# Antibody Fv designs against a phage-related protein from Xanthomonadales

Target sequence: MTRESGLNDVHIDHIFAIELALEGLLPLLIDASPKRNEAIALLQTWAELETSKYEEIQLGELANTVLKRVHSMR

Starting Fv, numbered sequentially along each chain: VH: QVHLVQSGSELKKPGASVKVSCKASGYAVSALRVKWVRQAPGQGLEWMGWIINFEGLTAYAQGFTGRFVFSLDTSVDTAFLEISSLKTEDTGIYYCATVLFVEDPENPGRNARLYVWGRGTLVTVSS VL: QSVLTQPPSASGTPGQSVNISCSGSSSNIGDNYVYWYQQLPGTAPKLLIYRNNERPSGVPDRFSGSKSDTSASLAISGLRSEDEADYYCATGVDGDNHWLFGGGTKLTVL

Here is the predicted structure of the unmutated complex.
């Protein structure tokens, strides 16, 4: 995470806003969803994604963060 | 305290079918990615693939795309592996497994990866 | 058809260290995380190492893992008789979200 870099404000602002929105809202929406368990199964699949591709690494890291928060709400 | 409880041994003749069950307890099977692993007698481990409840999403390893079918029944929290047109080469132990990314029950606020394997189901296919 | 190669056997004496190797390629070991499984006689496999060098809760620190671009190694220090088991390396396959297992190494503790 580049939250301490401070100098590339346009990219940092957009990335943080997107990440904050996803990490904050997805757990709430998933927990309230009638598809909660299906969403959890998909997130666990992404969290196990074990590849060197940057986009897949980022998906896995986001999935792990969302899973942590969904589980902590219960 | 999540467990995968597998059905008992099966003895079958070539050409028959078998359906191995893997019941999840302590967690809903609809929230799991259930993986299947085969081990022929005296041999190593072999990935077969996996299934999740999301839109029927499955993946089958090379060599398992034909006679092998994964399914889930969320009403009884059970994953199934069905093998049709059994061959003697299908003899082996079939394991189900999963991983959970959950909060550490002993240390709230920290992540834990809970790796769970069933005990295995022996399927013997002989004339 | 494993593309991950392990020695069929390894041995050591109690208290010593042993390394079990796992040879592959950049496209499997280099590009993906490596996992190690222990299988005691008559039991289901148990994960010892995930993501190259991390241990699940309950696995003692005498088990450690490492990798290079084309190979991985499981190190077991302070060998004990209960370490006698089969050991498998595993890695994901890019694009398939599947795992490959090595052929396994039978460790004997003498």
């Amino acid at each position: 995470m580049t939250r301490e870099s401070g100098l590339n404000d346009v990219h940092i602002d957009h990335i943080f806003a997107i990440e904050l929105a996803l990490e904050g809202l997805l757990p709430l929406l998933i927990d309230a969803s009638p598809k909660r368990n299906e969403a959890i199964a998909l997130l666990q699949t992404w969290a196990e994604l074990e590849t060197s591709k940057y986009e897949e690494i980022q998906l896995g890291e986001l999935a792990n963060t969302v899973l942590k928060r969904v589980h902590s709400m219960r | 305290q999540v467990h995968l409880v597998q059905s008992g041994s099966e003895l079958k003749k070539p050409g028959a079918s078998v359906k191995v069950s893997c019941k999840a307890s302590g967690y809903a099977v609809s929230a799991l990615r259930v993986k299947w692993v085969r081990q022929a007698p005296g041999q190593g481990l072999e990935w077969m693939g996996w299934i999740i409840n999301f839109e029927g999403l499955t993946a089958y390893a090379q060599g398992f795309t034909g006679r092998f079918v994964f399914s889930l029944d969320t009403s009884v929290d059970t994953a199934f592996l069905e093998i049709s047109s059994l061959k003697t080469e299908d003899t082996g132990i079939y394991y189900c497994a999963t991983v959970l990314f959950v909060e550490d029950p002993e240390n709230p606020g920290r992540n834990a990866r809970l790796y769970v394997w069933g005990r295995g189901t022996l399927v013997t296919v002989s004339s | 058809q494993s593309v991950l190669t392990q020695p069929p056997s390894a041995s050591g004496t109690p208290g010593q260290s042993v390394n079990i190797s796992c040879s592959g390629s950049s496209s499997n070991i280099g590009d993906n995380y490596v996992y190690w499984y222990q299988q005691l006689p008559g039991t289901a496999p148990k994960l010892l190492i995930y993501r190259n060098n991390e241990r699940p809760s309950g696995v003692p620190d005498r088990f450690s893992g490492s990798k290079s671009d084309t190979s991985a190694s499981l190190a077991i220090s302070g060998l004990r008789s209960e370490d006698e088991a089969d050991y498998y390396c595993a890695t994901g396959v890019d694009g398939d979200n599947h795992w490959l297992f090595g052929g396994g190494t039978k460790l004997t503790v003498l």

All structures and changes in binding described here were predicted, and none was measured.

## Design 1

After heavy-chain N111→L, the modelled interface was plausibly more stable than in the starting design. The CDR-H3 asparagine had rested only against target K68, whereas leucine also reached L67 and H71. A nonpolar side chain probably suited this helical patch, including the hydrocarbon stem of the lysine. Elsewhere, heavy-chain R33 and K35 gained salt bridges to target E50, and heavy-chain Y27 lost its hydrogen bond to target H71. This design became the baseline.

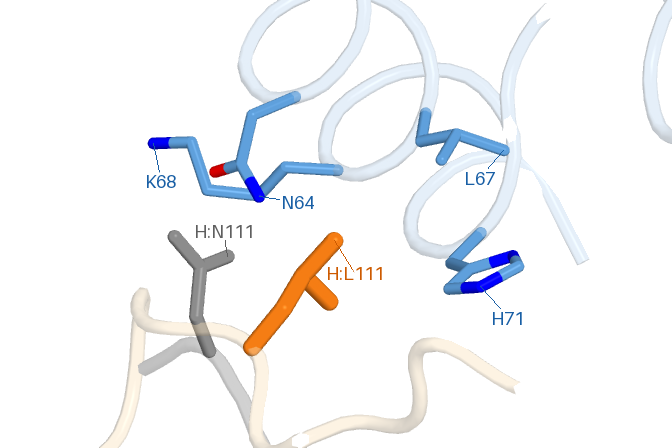
Heavy-chain N111→L, with the old side chain in gray, the new one in orange and target N64, L67, K68 and H71 in blue. Throughout, dashed lines are the polar contacts of just the one model drawn; only those that persist from model to model count as bonds in the text.

## Design 2

Heavy-chain R33→S/F54→K with light-chain Y33→M was classed as strongly affinity-reducing in the prediction, and no reliable binding mode emerged. Heavy-chain R33 had lain against target T45 and paired with E48 and E50, which a short, neutral serine could hardly reproduce. Heavy-chain F54 had covered target E38 and L42, and light-chain Y33 had covered target L49, E50 and T51. The lost charge or either lost ring could have been responsible.

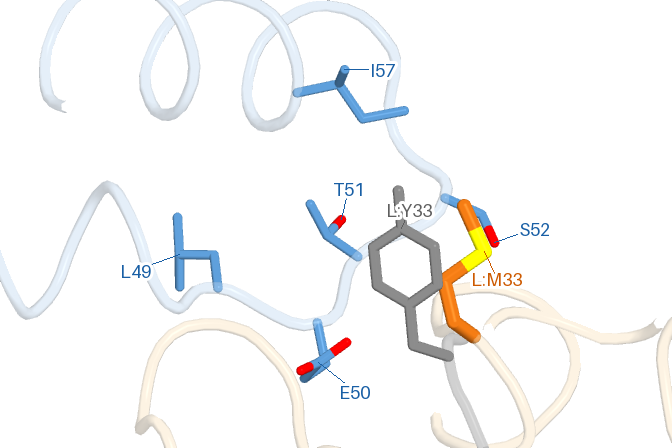
Light-chain Y33→M beside target L49, E50, T51, S52 and I57.

## Design 3

The light-chain G92→S/G95→S variant was expected to bind about as well as the baseline. In CDR-L3, position 92 still only grazed target E50, while the new serine at 95 hydrogen-bonded to target E56. Target E50 also exchanged its salt bridges with heavy-chain R33 and K35 for ones with heavy-chain R113 and light-chain R51. The added hydrogen bond brought no evident net gain, and the glycines were kept.

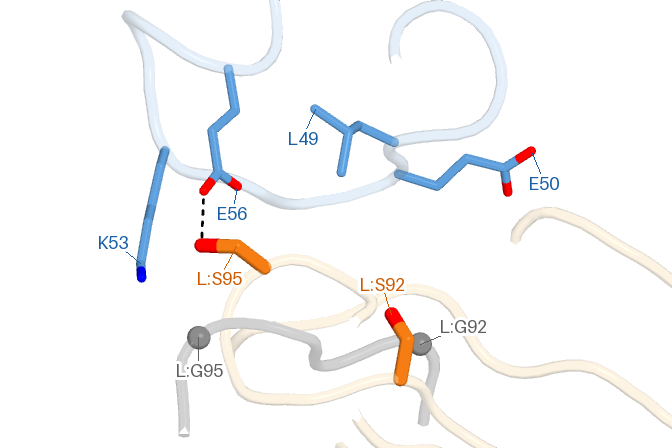
Light-chain G92→S/G95→S near target L49, E50, K53 and E56.

## Design 4

Light-chain W99→H was neutral for predicted binding. The baseline tryptophan had only brushed target E50, and the smaller histidine made no lasting contact, so there was probably little to lose. Heavy-chain R113 again replaced R33 and K35 as the partner of target E50, suggesting that this glutamate could be served by different basic residues. The mutation was not carried forward.

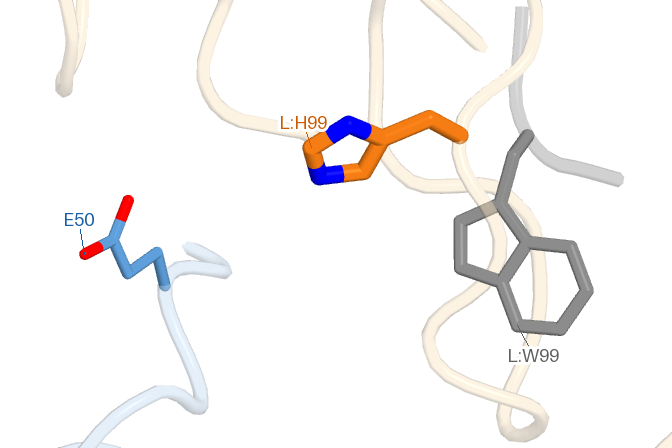
Light-chain W99→H and target E50.

## Design 5

With heavy-chain S30→G/K35→S/N53→L, the interface was plausibly far less stable, and the prediction gave no dependable arrangement of the complex. Glycine removed the hydroxyl that had bonded to target N37. Serine removed the positive charge facing target E48 and E50, and leucine replaced a polar amide beside target E38. Each mutation made the binder less complementary to a polar target site, but their effects could not be separated.

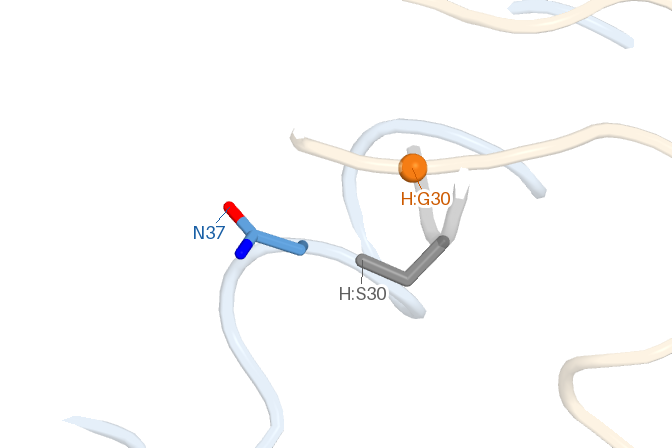
Heavy-chain S30→G beside target N37.

## Design 6

Heavy-chain Y27→K/A28→G fell among the strongly affinity-reducing predictions, without a credible bound structure. Both CDR-H1 residues had been peripheral, with Y27 skimming target I40 and Q44, and A28 skimming target N37. Such faint contacts did not explain the result. Exchanging an aromatic ring for a charge and adding a flexible glycine may have unsettled the loop.

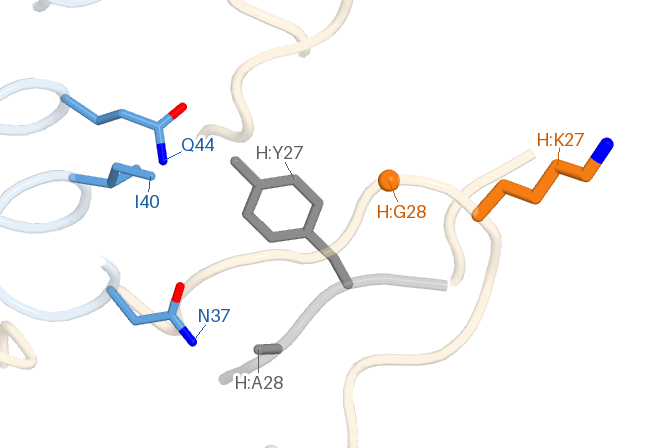
Heavy-chain Y27→K/A28→G, overlaid on the baseline pose, near target N37, I40 and Q44.

## Design 7

The heavy-chain Y27→M/S30→V/R113→Y variant was expected to bind far less tightly than the baseline, and it could not be placed reliably on the target. Y27 had made little contact, but valine could not preserve the hydrogen bond from S30 to target N37. R113 had bonded to the backbone of target A47 and E48, near the end of a helix. Exposed carbonyls there generally suit a positive hydrogen-bond donor, so tyrosine may have been a poor substitute, although it was not tested alone.

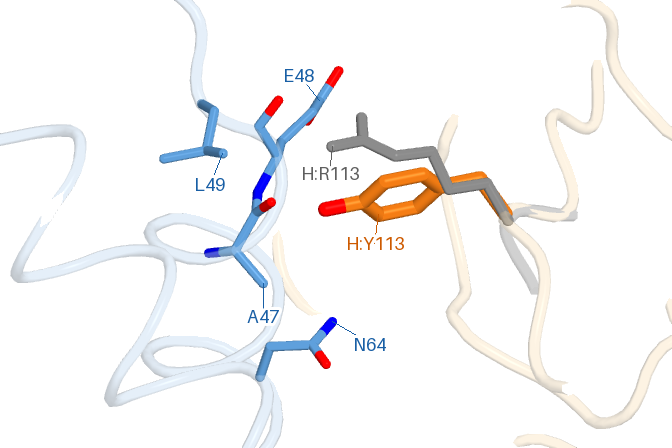
Heavy-chain R113→Y, overlaid on the baseline pose, with target A47, E48, L49 and N64.

## Design 8

Heavy-chain A31→P/L111→F with light-chain Y33→E was highly unfavorable for predicted binding and left the pose unresolved. Heavy-chain A31 had fitted against target N37 and I40, with a backbone hydrogen bond to Q44 that proline could have disturbed. Phenylalanine may have been too bulky for the target L67, K68 and H71 patch. The light-chain glutamate replaced a ring lying on target L49, E50 and T51, and risked repelling E50.

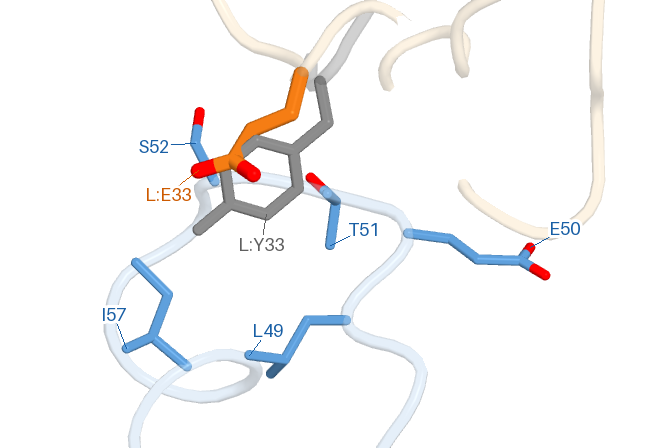
Light-chain Y33→E, overlaid on the baseline pose, by target L49, E50, T51, S52 and I57.

## Design 9

Heavy-chain L100→R left the modelled interface plausibly less stable. Leucine had been only marginally in contact with target Q44, and arginine found no steady partner. The neighboring heavy-chain F101 lost its backbone hydrogen bond to target Q44, which suggested an indirect effect on the shape of CDR-H3. New packing of heavy-chain W50 on target T45 apparently did not compensate, and L100 was retained.

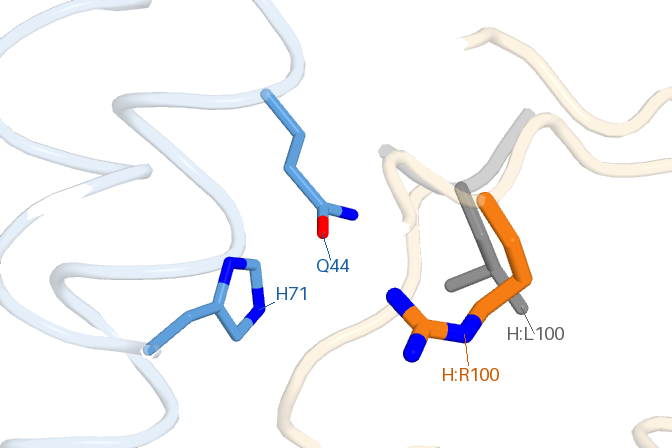
Heavy-chain L100→R near target Q44 and H71.

## Design 10

The predicted class for heavy-chain S30→N/L57→I was strongly affinity-reducing, with no settled binding mode. S30 had hydrogen-bonded to target N37, while L57 had made no consistent contact. Asparagine can also form hydrogen bonds, but its greater length may not have fitted. An effect of the β-branched isoleucine on CDR-H2 was also possible.

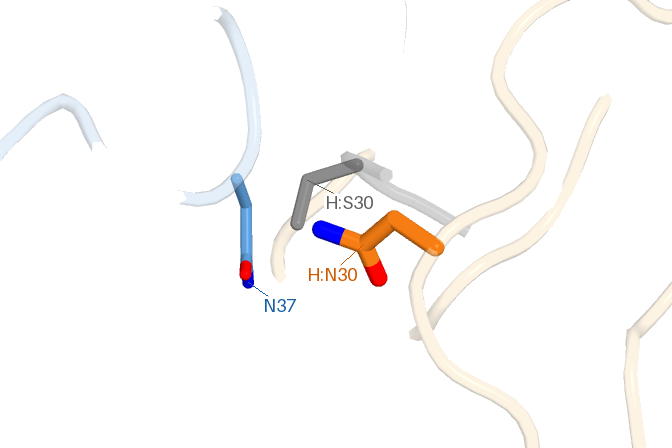
Heavy-chain S30→N, overlaid on the baseline pose, beside target N37.

## Design 11

The heavy-chain R33→V/R113→H variant was expected to bind much more weakly than the baseline, and no trustworthy complex was obtained. Valine could not replace the salt bridges from R33 to target E48 and E50. Histidine, shorter and mostly uncharged, was unlikely to match the bonds from R113 to the target backbone at A47 and E48. Together the mutations probably left this acidic stretch short of positive partners.

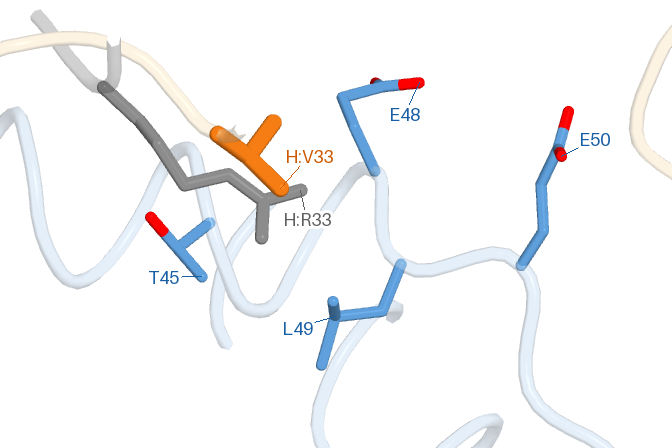
Heavy-chain R33→V with target T45, E48, L49 and E50.

## Design 12

Heavy-chain S30→T/F54→R/G109→Q was very unfavorable for modelled binding, and its position on the target remained uncertain. Threonine kept a hydroxyl but added a methyl group where S30 had bonded to target N37. Arginine replaced the ring on target E38 and L42, and glutamine restricted a glycine position that had just reached target K68. As in design 2, a positive charge at heavy-chain 54 accompanied a large predicted loss, but neither design isolated it.

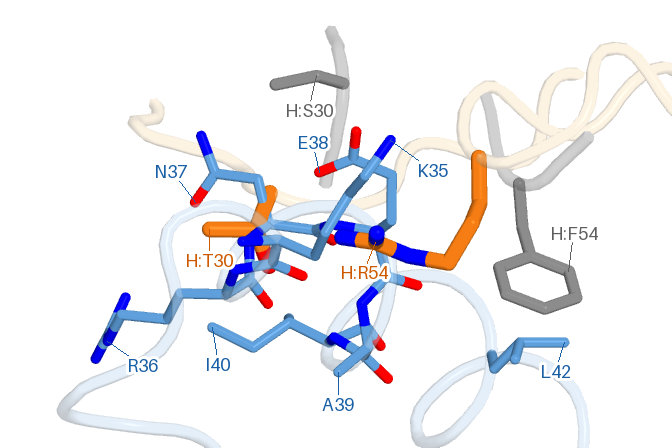
Heavy-chain S30→T/F54→R, overlaid on the baseline pose, along target residues K35 to I40 and L42.

## Design 13

After heavy-chain F101→L/L111→V with light-chain V93→A, the interface was plausibly much less stable, and modelling found no convincing pose. Heavy-chain F101 had spanned target Q44, A47, E48 and L67, with backbone hydrogen bonds to Q44 and H71. Heavy-chain L111 had covered the adjoining patch, while light-chain V93 had only grazed target E50. All the replacements were nonpolar but smaller, suggesting that hydrophobicity without sufficient reach was not enough.

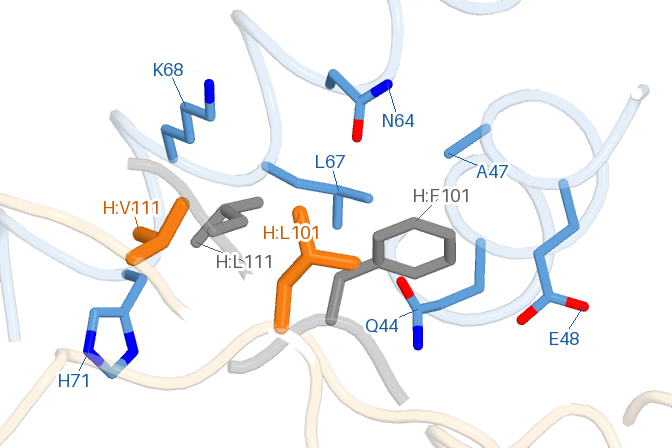
Heavy-chain F101→L/L111→V against target Q44, A47, E48, N64, L67, K68 and H71.

## Design 14

Heavy-chain I52→M with light-chain G92→A was classed as affinity-enhancing in the prediction. Methionine lay against target A41 and L42 as isoleucine had, and its flexible chain may have fitted this nonpolar spot better. The light-chain alanine made no steady contact, where glycine had brushed target E50 and T51.

Elsewhere, heavy-chain Y27 gained a hydrogen bond to target Q44, and heavy-chain E103 and P108 engaged target K68. Heavy-chain R33 and K35 released target E50, and heavy-chain F101 lost its bond to target H71. Neither mutation could be credited alone, and both entered the new baseline.

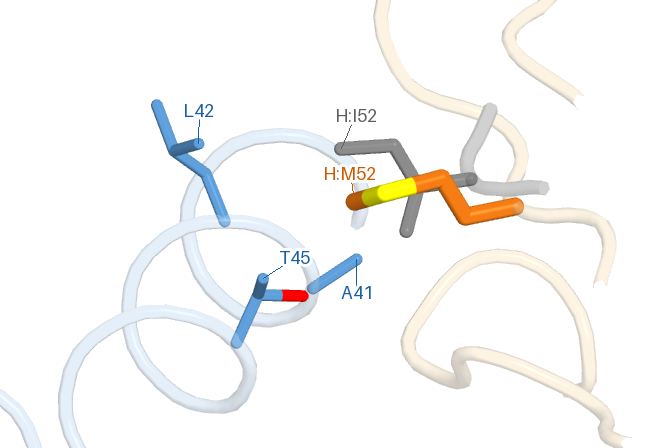
Heavy-chain I52→M beside target A41, L42 and T45.

## Design 15

The heavy-chain R113→H variant was expected to bind far less tightly than the new baseline, and it had no well-defined pose. Here arginine had bonded to the backbone of target A47, E48 and L49, rested on E48 and formed a salt bridge with E50. Histidine probably lacked the length and charge to do the same. This single mutation suggested that losing R113 could also have been enough to account for designs 7 and 11.

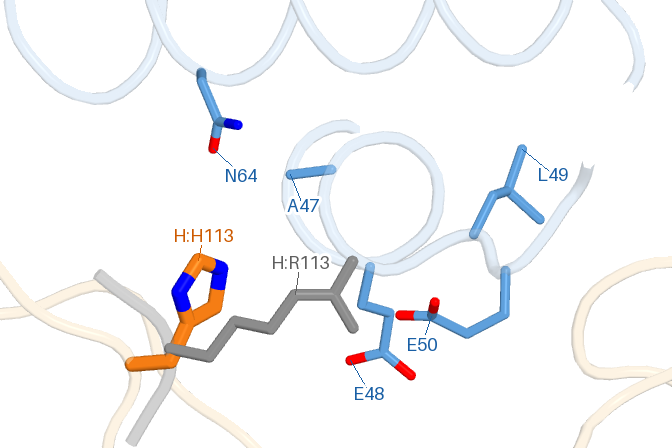
Heavy-chain R113→H with target A47, E48, L49, E50 and N64.

## Design 16

Heavy-chain F54→V/R110→E with light-chain D96→R was favorable for predicted binding. Light-chain D96 had bonded to the target backbone at L49 and E50 but had sat close to the like charge of E48. Arginine removed that mismatch and formed salt bridges with target E50 and E56.

Heavy-chain R110 had paired with target E61 and touched N64. The glutamate instead paired with target K68, which lost its bonds to heavy-chain E103 and P108. Heavy-chain V54 kept contact with target E38 but not L42, so a ring there was evidently dispensable in this combination. Better charge matching was a plausible reason for the gain, though no mutation was isolated. All three passed into the baseline.

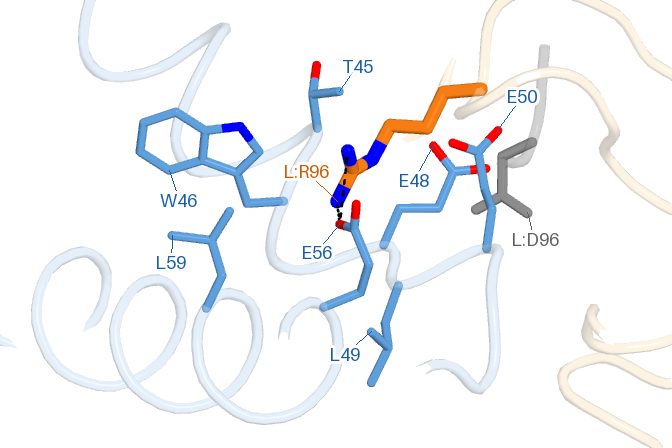
Light-chain D96→R among target T45, W46, E48, L49, E50, E56 and L59.

## Design 17

Light-chain R51→Y gave a modelled interface that was plausibly far less stable. The CDR-L2 arginine had only skimmed target E48 and L49, and tyrosine did much the same while also grazing A47. The larger changes lay elsewhere: light-chain R96 lost its salt bridges to target E50 and E56, and heavy-chain R113 no longer rested on target E48. R51 may have supported this acidic site through its charge or by positioning its neighbors, and it was kept.

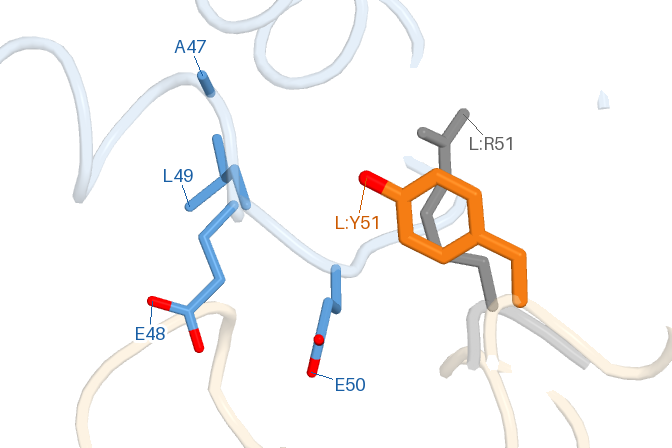
Light-chain R51→Y near target A47, E48, L49 and E50.

## Design 18

Heavy-chain F101→Q/L111→I with light-chain A92→V was predicted to be strongly affinity-reducing. Heavy-chain Q101 kept the backbone bond to target Q44 and added one to H71, but no longer packed against E48. Heavy-chain I111 touched only target K68, giving up L67 and H71. Light-chain V92 lay against target E50, as alanine did in the baseline.

Heavy-chain E110 also lost its salt bridge to target K68, and heavy-chain R113 lost its hold on target E48. As in design 13, poorer CDR-H3 packing was a likely cause, and the baseline stood.

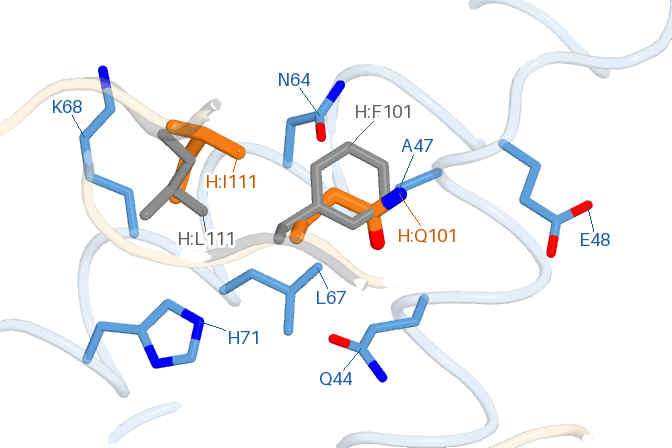
Heavy-chain F101→Q/L111→I with target Q44, A47, E48, N64, L67, K68 and H71.

## The best design and what the target favors

Design 16 was the best overall, with far better predicted binding than the start and a well-defined modelled interface. It carried heavy-chain I52→M/F54→V/R110→E/N111→L and light-chain G92→A/D96→R.

Final sequence: VH: QVHLVQSGSELKKPGASVKVSCKASGYAVSALRVKWVRQAPGQGLEWMGWIMNVEGLTAYAQGFTGRFVFSLDTSVDTAFLEISSLKTEDTGIYYCATVLFVEDPENPGELARLYVWGRGTLVTVSS VL: QSVLTQPPSASGTPGQSVNISCSGSSSNIGDNYVYWYQQLPGTAPKLLIYRNNERPSGVPDRFSGSKSDTSASLAISGLRSEDEADYYCATAVDGRNHWLFGGGTKLTVL

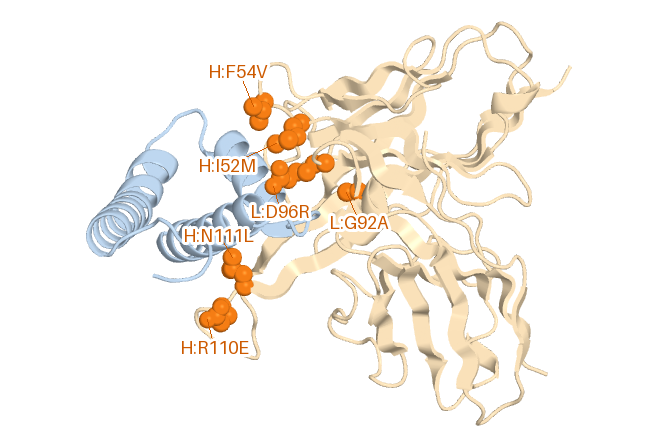
The final complex, with the target in pale blue, the binder in pale orange and the side chains that differ from the start as orange spheres.

The predictions favored positive charge around target E48, E50 and E56. Single mutations supported arginine at heavy-chain 113, which bonded to the target backbone at A47 and E48, and at light-chain 51, despite its faint direct contact. Heavy-chain R33 and K35 and light-chain R96 supplied salt bridges, while light-chain Y33 covered target L49 to S52. Which basic residue paired with target E50 seemed to matter little.

Around target L67, K68 and H71, the predictions favored well-fitted nonpolar side chains: leucine at heavy-chain 111, beside phenylalanine at 101, with an acidic partner for target K68 at heavy-chain 110. Farther along the interface, the best design placed heavy-chain M52 on target A41 and L42, and the small heavy-chain S30 and A31 against target N37 and I40. Every design that altered S30 fared far worse, though always alongside other mutations.

The predictions argued against removing basic residues from the acidic site, placing acidic ones beside it, or adding a charge with no partner, as at heavy-chain 100. They also disfavored replacing heavy-chain F101 and L111, even with similar side chains, although those replacements were tested only in combination.